# Mutating a nanobody against a RelE/ParE family toxin

The target was a bacterial type II toxin-antitoxin system toxin of the RelE/ParE family, with this sequence: MLSETFEVQFTDEAIANYDRLDADMKRRVNTALNTLVNNPLFGPNITKLHGRYAGLYRYRVGRYRIIYRIDKQHRKCIIRGIRTRGKAYAP

The starting binder was a nanobody (VHH) of 124 residues: QVQLQESGGGLVQAGGSLRLSCATSTHSRSPFMMAWFRQAPGKEREFVAVLNVLDGSTDYANSVKNRFTISRDNAKNTVYLQMNSLKPEDTAVYYCAASRRLSKNYPNEDLYNWGQGTQVTVSS

Predicted complex (target, then binder):
């Protein structure tokens, strides 16, 4: 249980994405980030990505997607971006 | 880099109160966790309190629960540690710490960037 929690980190790009969110969206994303600490692998808003985005996951928050990868060995969840669904997968 | 400046330490009698302050640099990106640790002479540094900046939640070491309060002034980028009912056992160098990582293992010192520390001495 406790041994399955993850350390959430951000890339510089993801921090920039977060800083541009309005206050209401920040609050909703904050709830999502705390959820990812507990379980970034499975949940109603979590989708594992495939194809050219293999190795990534997304967490749905309204019109935004949190895009992240998981390092299971070190129990890290690295947030790569927080973008609208139409732009979520841009590099 | 987050740069941290502690202030407010000093000498206080047992039963007294003291408020520590920790200012973050205006040139630093905001952290996601802010914490206080302390180190008494001859002992290892220990966790005191943490604030999750994202949701405002806090946690405390058992030895300081109900006596110490961590808080933040968002407008000033300043974190405080209000210490009430001080005991001689609270005598230590107090360190402000900040992290851009979010983790439930917040006593892990490897998560943090550190201030220089401020001395608190509680006389009996």
């Amino acid at each position: 249980m406790l041994s399955e929690t993850f350390e959430v980190q951000f890339t510089d790009e993801a921090i920039a994405n977060y800083d541009r969110l309005d206050a209401d969206m920040k609050r909703r994303v904050n709830t999502a980030l705390n959820t990812l600490v507990n379980n970034p692998l499975f949940g109603p808003n979590i989708t594992k990505l495939h194809g050219r985005y293999a190795g990534l996951y997304r967490y749905r928050v309204g019109r935004y997607r949190i895009i992240y990868r998981i390092d299971k060995q070190h129990r890290k969840c690295i947030i790569r971006g927080i973008r609208t669904r139409g732009k979520a997968y841009a590099p | 880099q987050v740069q941290l400046q502690e202030s407010g330490g000093g000498l206080v009698q047992a039963g007294g109160s003291l408020r520590l302050s920790c200012a973050t640099s205006t040139h630093s990106r905001s952290p996601f966790m802010m914490a206080w640790f302390r180190q008494a002479p001859g002992k290892e540094r220990e966790f005191v309190a943490v604030l999750n900046v994202l949701d405002g939640s806090t946690d405390y070491a058992n030895s300081v629960k109900n006596r110490f309060t961590i808080s933040r002034d968002n407008a000033k980028n300043t974190v405080y540690l209000q210490m009430n009912s001080l005991k001689p056992e609270d005598t230590a160098v107090y360190y402000c710490a900040a992290s851009r990582r979010l983790s439930k293992n917040y006593p892990n010192e490897d998560l943090y960037n550190w201030g220089q520390g401020t001395q608190v001495t509680v006389s009996s």

Residues are numbered sequentially along each chain, not by an antibody scheme. All structures were computed, and whether a mutation raised or lowered binding was a prediction that no measurement confirmed.

The site comprised a target strand running from E7 to F10 and the helical surfaces beside it, which carried I15 on one hand and N30, L33, N34 and V37 on the other. In the starting model, the nanobody's CDR3 lay along the strand, with the backbone of L102 hydrogen-bonded to that of target V8. In CDR1, R29 rested against target I15 and F32 against target F10. CDR2 met the helix bearing N30 and N34 through N52, L54 and D55.

Each mutant was built on the best design so far, called the template, and compared with it.

## CDR3 along the target strand

The first mutant changed R to S at position 101, in CDR3, and ranked higher than the starting design. The arginine had lain against target E7 and Q9 and formed a salt bridge with E7, but its positive charge was also close to that of target K76. Serine stayed against E7 and hydrogen-bonded to it, while binder F32 gained a contact with target Y18. A small, neutral side chain probably suited this spot because it could engage the glutamate without repelling the lysine. This mutant became the template.

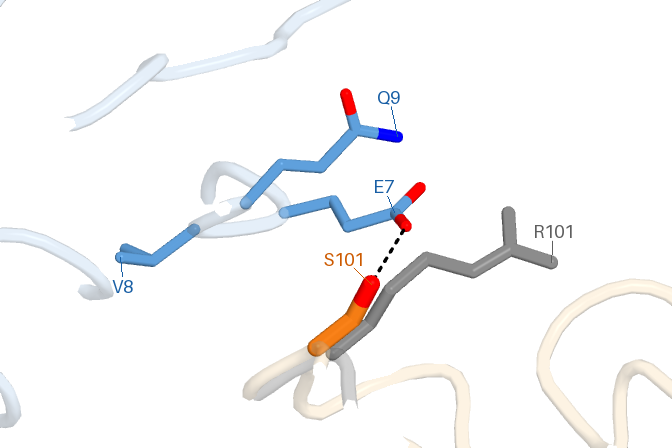
R to S at position 101 is shown with target E7, V8 and Q9, the old side chain in gray, the new one in orange and the target's residues in blue. Throughout, dashed lines are the polar contacts of just the one model drawn; the text counts only contacts that most of the models share.

With L to I at position 111, later in CDR3, computed binding was essentially unchanged. Leucine had rested against target E7, whereas isoleucine only grazed it. A hydrocarbon side chain can offer a glutamate little beyond surface contact, which may be why loosening it made no clear difference. The template kept L111.

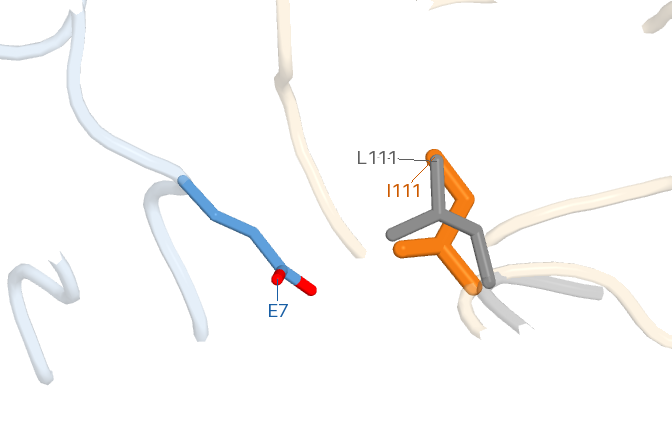
L to I at position 111 is shown with target E7.

Changing R to K at position 100, also in CDR3, lowered the predicted affinity. Arginine had formed a salt bridge with target D12 and leaned on I15. Lysine carried the same charge but made neither interaction, only brushing target V8, F10 and I15. Charge alone therefore seemed insufficient: arginine reaches farther, and its flat guanidinium group can pair with both oxygens of a carboxylate. R100 was retained.

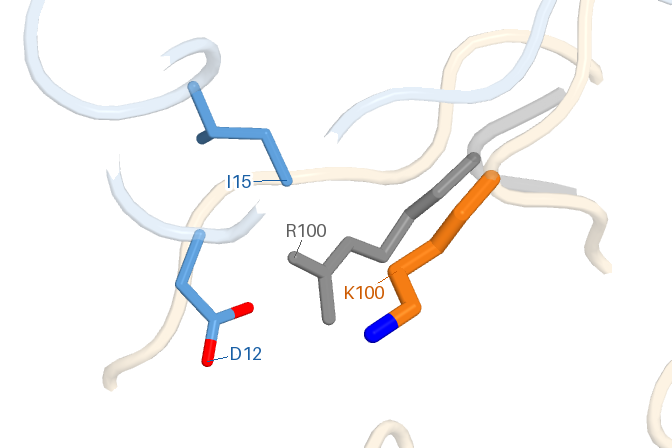
R to K at position 100 is shown with target D12 and I15.

## CDR2, CDR1 and the helical surfaces

The modelled interaction became weaker with D to T at position 55, in CDR2. Aspartate had hydrogen-bonded to target N34, an arrangement suited to a carboxylate, which readily accepts a hydrogen bond from an asparagine amide. The branched, neutral threonine hardly reached N34. Loss of that bond was a plausible cause, and the mutation was set aside.

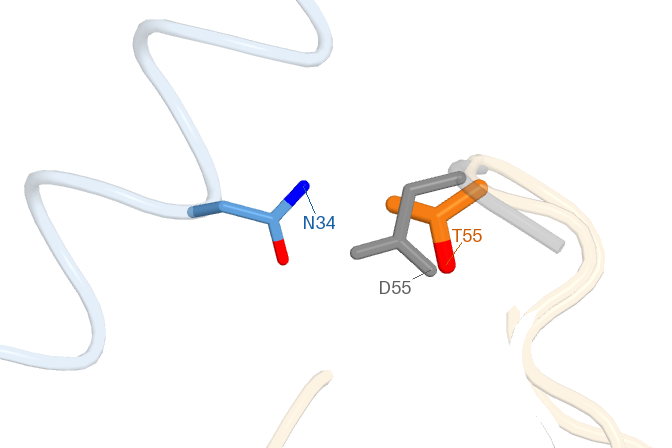
D to T at position 55 is shown with target N34.

The next mutant combined D to Y at position 55 with R to F at position 100, and it ranked far lower. Tyrosine gave up the aspartate's interaction with N34 but spread over target N30, T31 and N34, hydrogen-bonding to the backbone at N30 and N34. Phenylalanine still lay against target I15 but could not form the salt bridge with D12. Binder S101 also lost its hydrogen bond and contact with E7. The damage along CDR3 may have outweighed the broader CDR2 contact, although the effects of the two mutations could not be separated. Neither was kept.

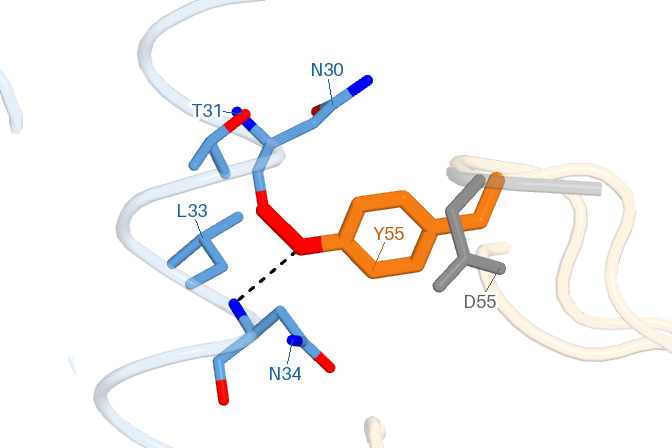
D to Y at position 55 is shown with target N30, T31, L33 and N34.

Computed binding fell sharply when F was changed to W at position 32, in CDR1. Phenylalanine had sat against target F10 and Y18, and tryptophan touched both of these as well as I15. The contacts alone thus did not explain the result. One possibility was that the larger ring system crowded this hydrophobic patch and disturbed the fit of the neighbouring loops. The template was left as it was.

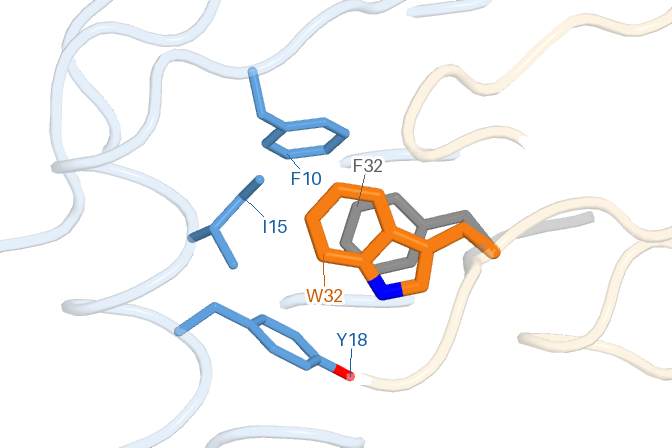
F to W at position 32 is shown with target F10, I15 and Y18.

## The hydrophobic patch and the CDR3 loop

A mutant carrying N to R at position 52, in CDR2, and L to V at position 102, in CDR3, ranked worse. Asparagine had hydrogen-bonded to target N34, while the longer arginine found no stable partner on the target. Valine preserved the backbone hydrogen bond with target V8 and the contact with V37, but touched F10 in place of L33. The lost polar bond, the shorter hydrophobic side chain or both could have been responsible. Both mutations were discarded.

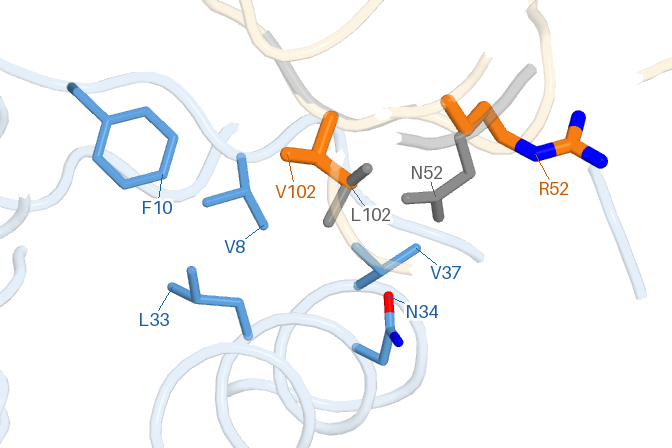
L to V at position 102 and N to R at position 52 are shown with target V8, F10, L33, N34 and V37.

Predicted affinity was also lower for L to F at position 102 alone. The backbone bond to target V8 survived, as did the contact with V37, but phenylalanine lost the leucine's contact with L33. A flat, rigid ring probably fitted among these aliphatic side chains less well than leucine did. L102 stayed in the template.

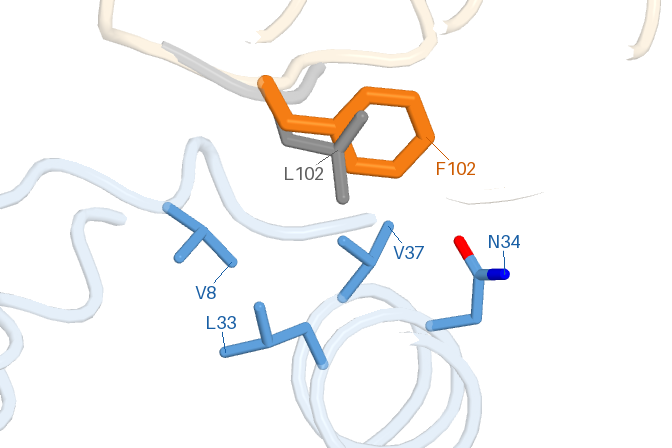
L to F at position 102 is shown with target V8, L33, N34 and V37.

Two neighbouring CDR3 mutations, Y to V at position 106 and P to A at position 107, together made the modelled interaction stronger. Neither position had a lasting contact with the target before or afterwards, and the only new contact was between binder F32 and target I15. The effect was presumably indirect. Removing a bulky ring and the backbone restraint of proline may have let the loop settle differently, but neither mutation could be credited individually. Both were carried into the new template, alongside S101.

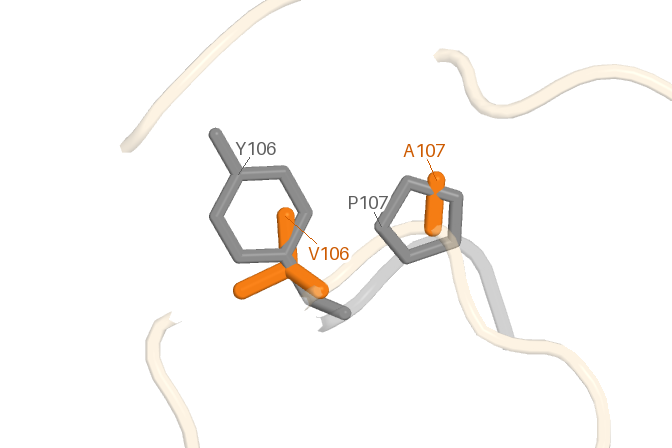
Y to V at position 106 and P to A at position 107 are shown, with no target residue close enough to be drawn.

## The acidic residues E7 and D12 and their neighbours

Changing S to Y at position 101 gave a mutant that ranked far worse than this template. Tyrosine lay against target E7 and Q9, and binder L102 picked up a contact with V37, but the serine's hydrogen bond to E7 disappeared. Both residues carry a hydroxyl, yet tyrosine holds it much farther from the backbone. Together with the earlier result for arginine, this suggested that the position favoured a short polar side chain over a long one. Serine was retained.

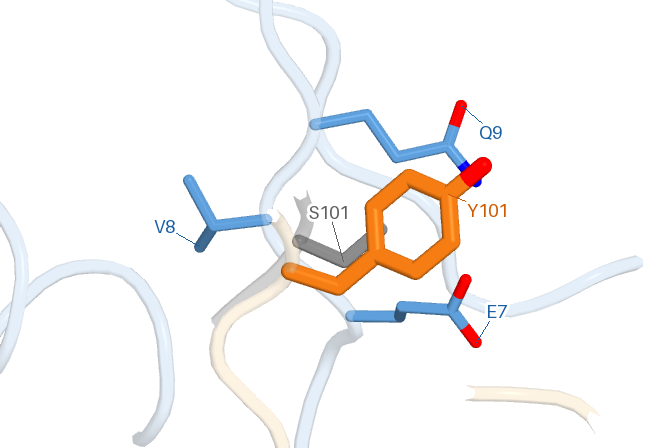
S to Y at position 101 is shown with target E7, V8 and Q9.

Predicted affinity dropped steeply with R to V at position 100. The salt bridge to target D12 was lost, and the short, nonpolar valine made only glancing contact with F10. Lysine and phenylalanine had also failed to form this bridge, which strengthened the inference that it was an important anchor. The template again kept R100.

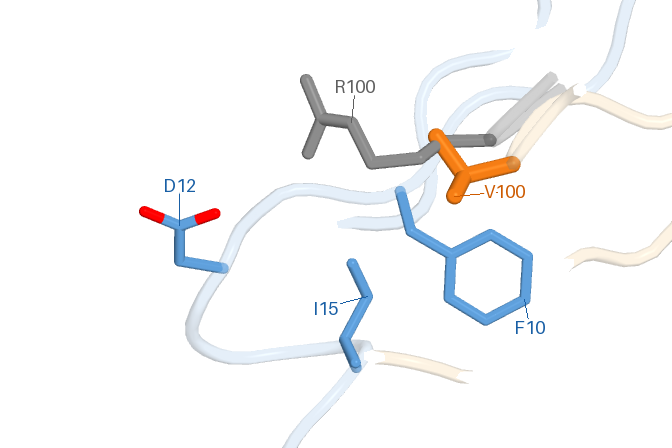
R to V at position 100 is shown with target F10, D12 and I15.

When R to K at position 29, in CDR1, was paired with L to P at position 54, in CDR2, computed binding went down. In the template, R29 also formed a salt bridge with target D12. Lysine preserved it and added a contact with I15. Elsewhere, binder S30 gained a hydrogen bond to target D19, and R100 came to rest against I15.

The losses lay at position 54. Leucine had touched target Y18 and N30 and made a backbone hydrogen bond to N30, whereas proline kept only the contact with N30. Proline lacks a backbone NH and restricts loop shape, making it the likelier cause, though it was not tested alone. Neither mutation was adopted.

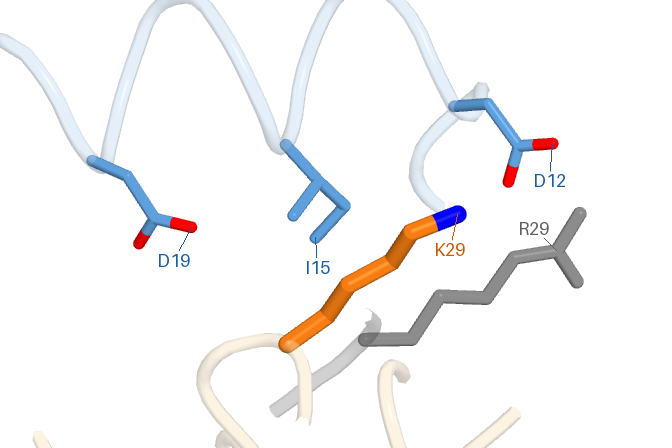
R to K at position 29 is shown with target D12, I15 and D19.

## The surface around F10 and the adjoining strand

The mutant with L to I at position 102 ranked about level with the template. Isoleucine maintained the backbone hydrogen bond to target V8 and the contacts that leucine now made with F10 and L33. It also reached V37, and binder L54 gained a contact with L33, without evident benefit. The position appeared to accept either isomer, and it was notable that both touched L33, which valine and phenylalanine had missed. Leucine remained in the template.

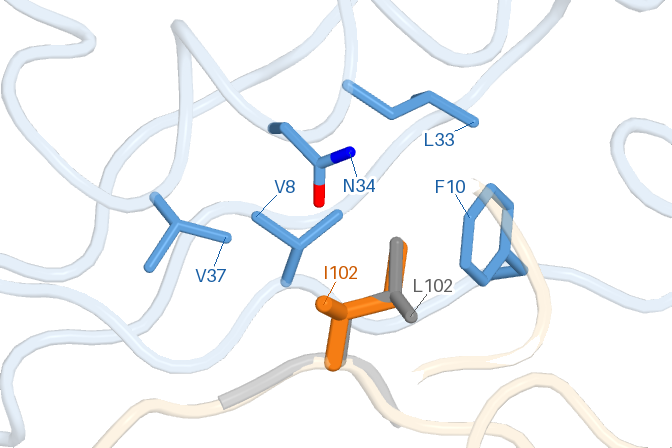
L to I at position 102 is shown with target V8, F10, L33, N34 and V37.

The combination of N to V at position 52 and S to M at position 101 ranked far lower. In the template, N52 was only marginally in contact with target N34, while S101 hydrogen-bonded to E7. The mutant could not be placed reliably on the target, so its contacts could not be interpreted. Methionine has no hydroxyl to offer E7, which fitted the proposed preference at position 101, but valine may also have contributed. The pair was dropped.

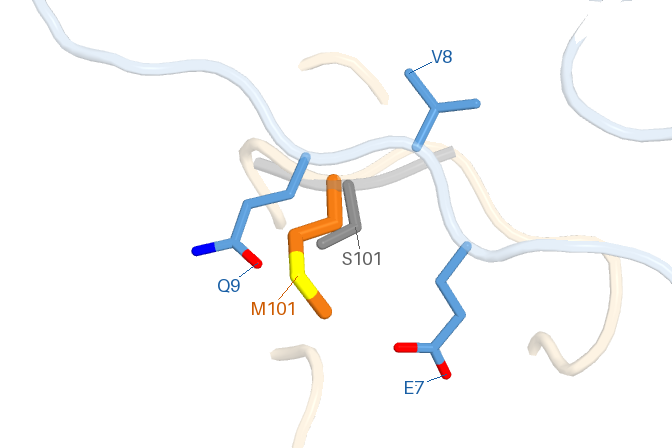
S to M at position 101 is shown with target E7, V8 and Q9.

With F to V at position 32, computed binding went up. Phenylalanine had touched target F10 and I15, and valine touched only F10. Other binder residues gained contacts, however: L54 met F10, D55 lay against N30, and the backbone of R100 hydrogen-bonded to the backbone of F10. That bond extended the pairing of CDR3 with the target strand. The smaller side chain probably let the surrounding loops approach more closely, an interpretation that also fitted the poor result with tryptophan. This mutant became the template.

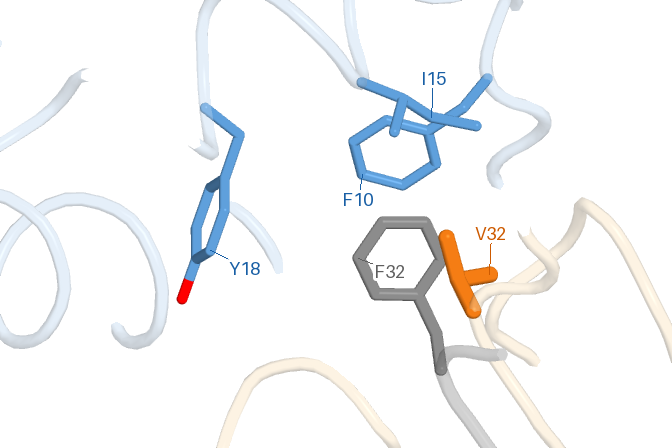
F to V at position 32 is shown with target F10, I15 and Y18.

Changing R to L at position 100 together with S to N at position 101 made the modelled interaction much weaker. In the template, R100 made the backbone bond to target F10, the salt bridge with D12 and a contact with I15. S101 hydrogen-bonded to E7 and lay against E7 and Q9. The mutant's position on the target was too uncertain for new contacts to be assigned. Leucine could not have formed the salt bridge, a likely cost given the other variants at position 100, but the effect of asparagine remained unknown. Neither mutation was carried forward.

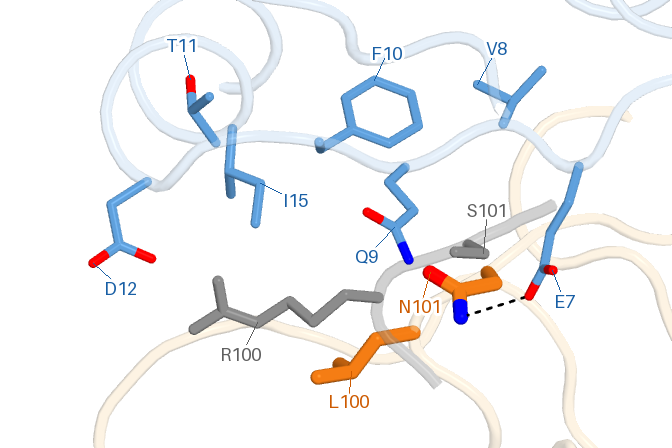
S to N at position 101 and R to L at position 100 are shown with the target stretch from E7 to D12, and I15.

## The resulting interface

The best design overall carried F to V at position 32, R to S at position 101, Y to V at position 106 and P to A at position 107. It ranked far higher than the starting nanobody, and its interface was predicted with confidence. Its sequence was: QVQLQESGGGLVQAGGSLRLSCATSTHSRSPVMMAWFRQAPGKEREFVAVLNVLDGSTDYANSVKNRFTISRDNAKNTVYLQMNSLKPEDTAVYYCAASRSLSKNVANEDLYNWGQGTQVTVSS

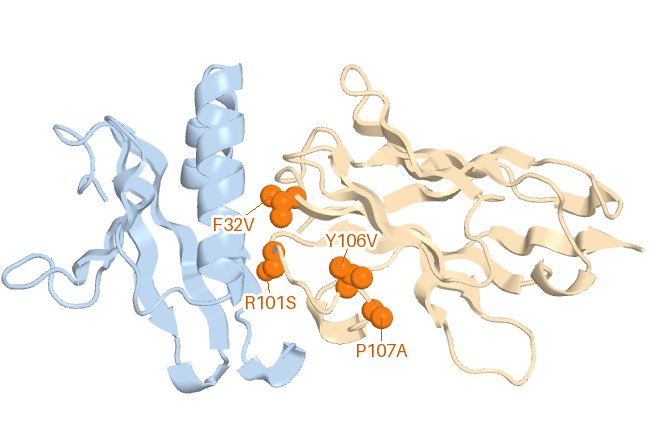
The whole final complex is shown with the target in pale blue, the binder in pale orange and the side chains that differ from the start as orange spheres.

The predictions favoured a binder whose CDR3 ran along the target strand, with positions 100 and 102 bonded backbone to backbone with F10 and V8. They favoured arginine at position 100 to pair with target D12, serine at 101 to hydrogen-bond to E7, and leucine or isoleucine at 102 to reach F10 and L33. At position 32, a small hydrophobic residue against F10 was preferred. Valine and alanine at 106 and 107 were favoured as a pair, despite making no lasting contact with the target.

Around this core, binder R29 also paired with target D12, L54 covered F10 and Y18, and D55 rested against N30. K104, which was never varied, touched target V37 and hydrogen-bonded to N38, while position 111 accepted leucine or isoleucine beside E7.

The predictions argued against replacing R100, even with lysine, and against arginine or tyrosine at 101, large aromatic rings at 32 or 102, and threonine at 55. Proline at 54 was suspect, although seen only in a double mutant. On this surface, compact side chains that preserved the strand pairing and the polar links to E7 and D12 were favoured over bulkier ones that touched more of the target.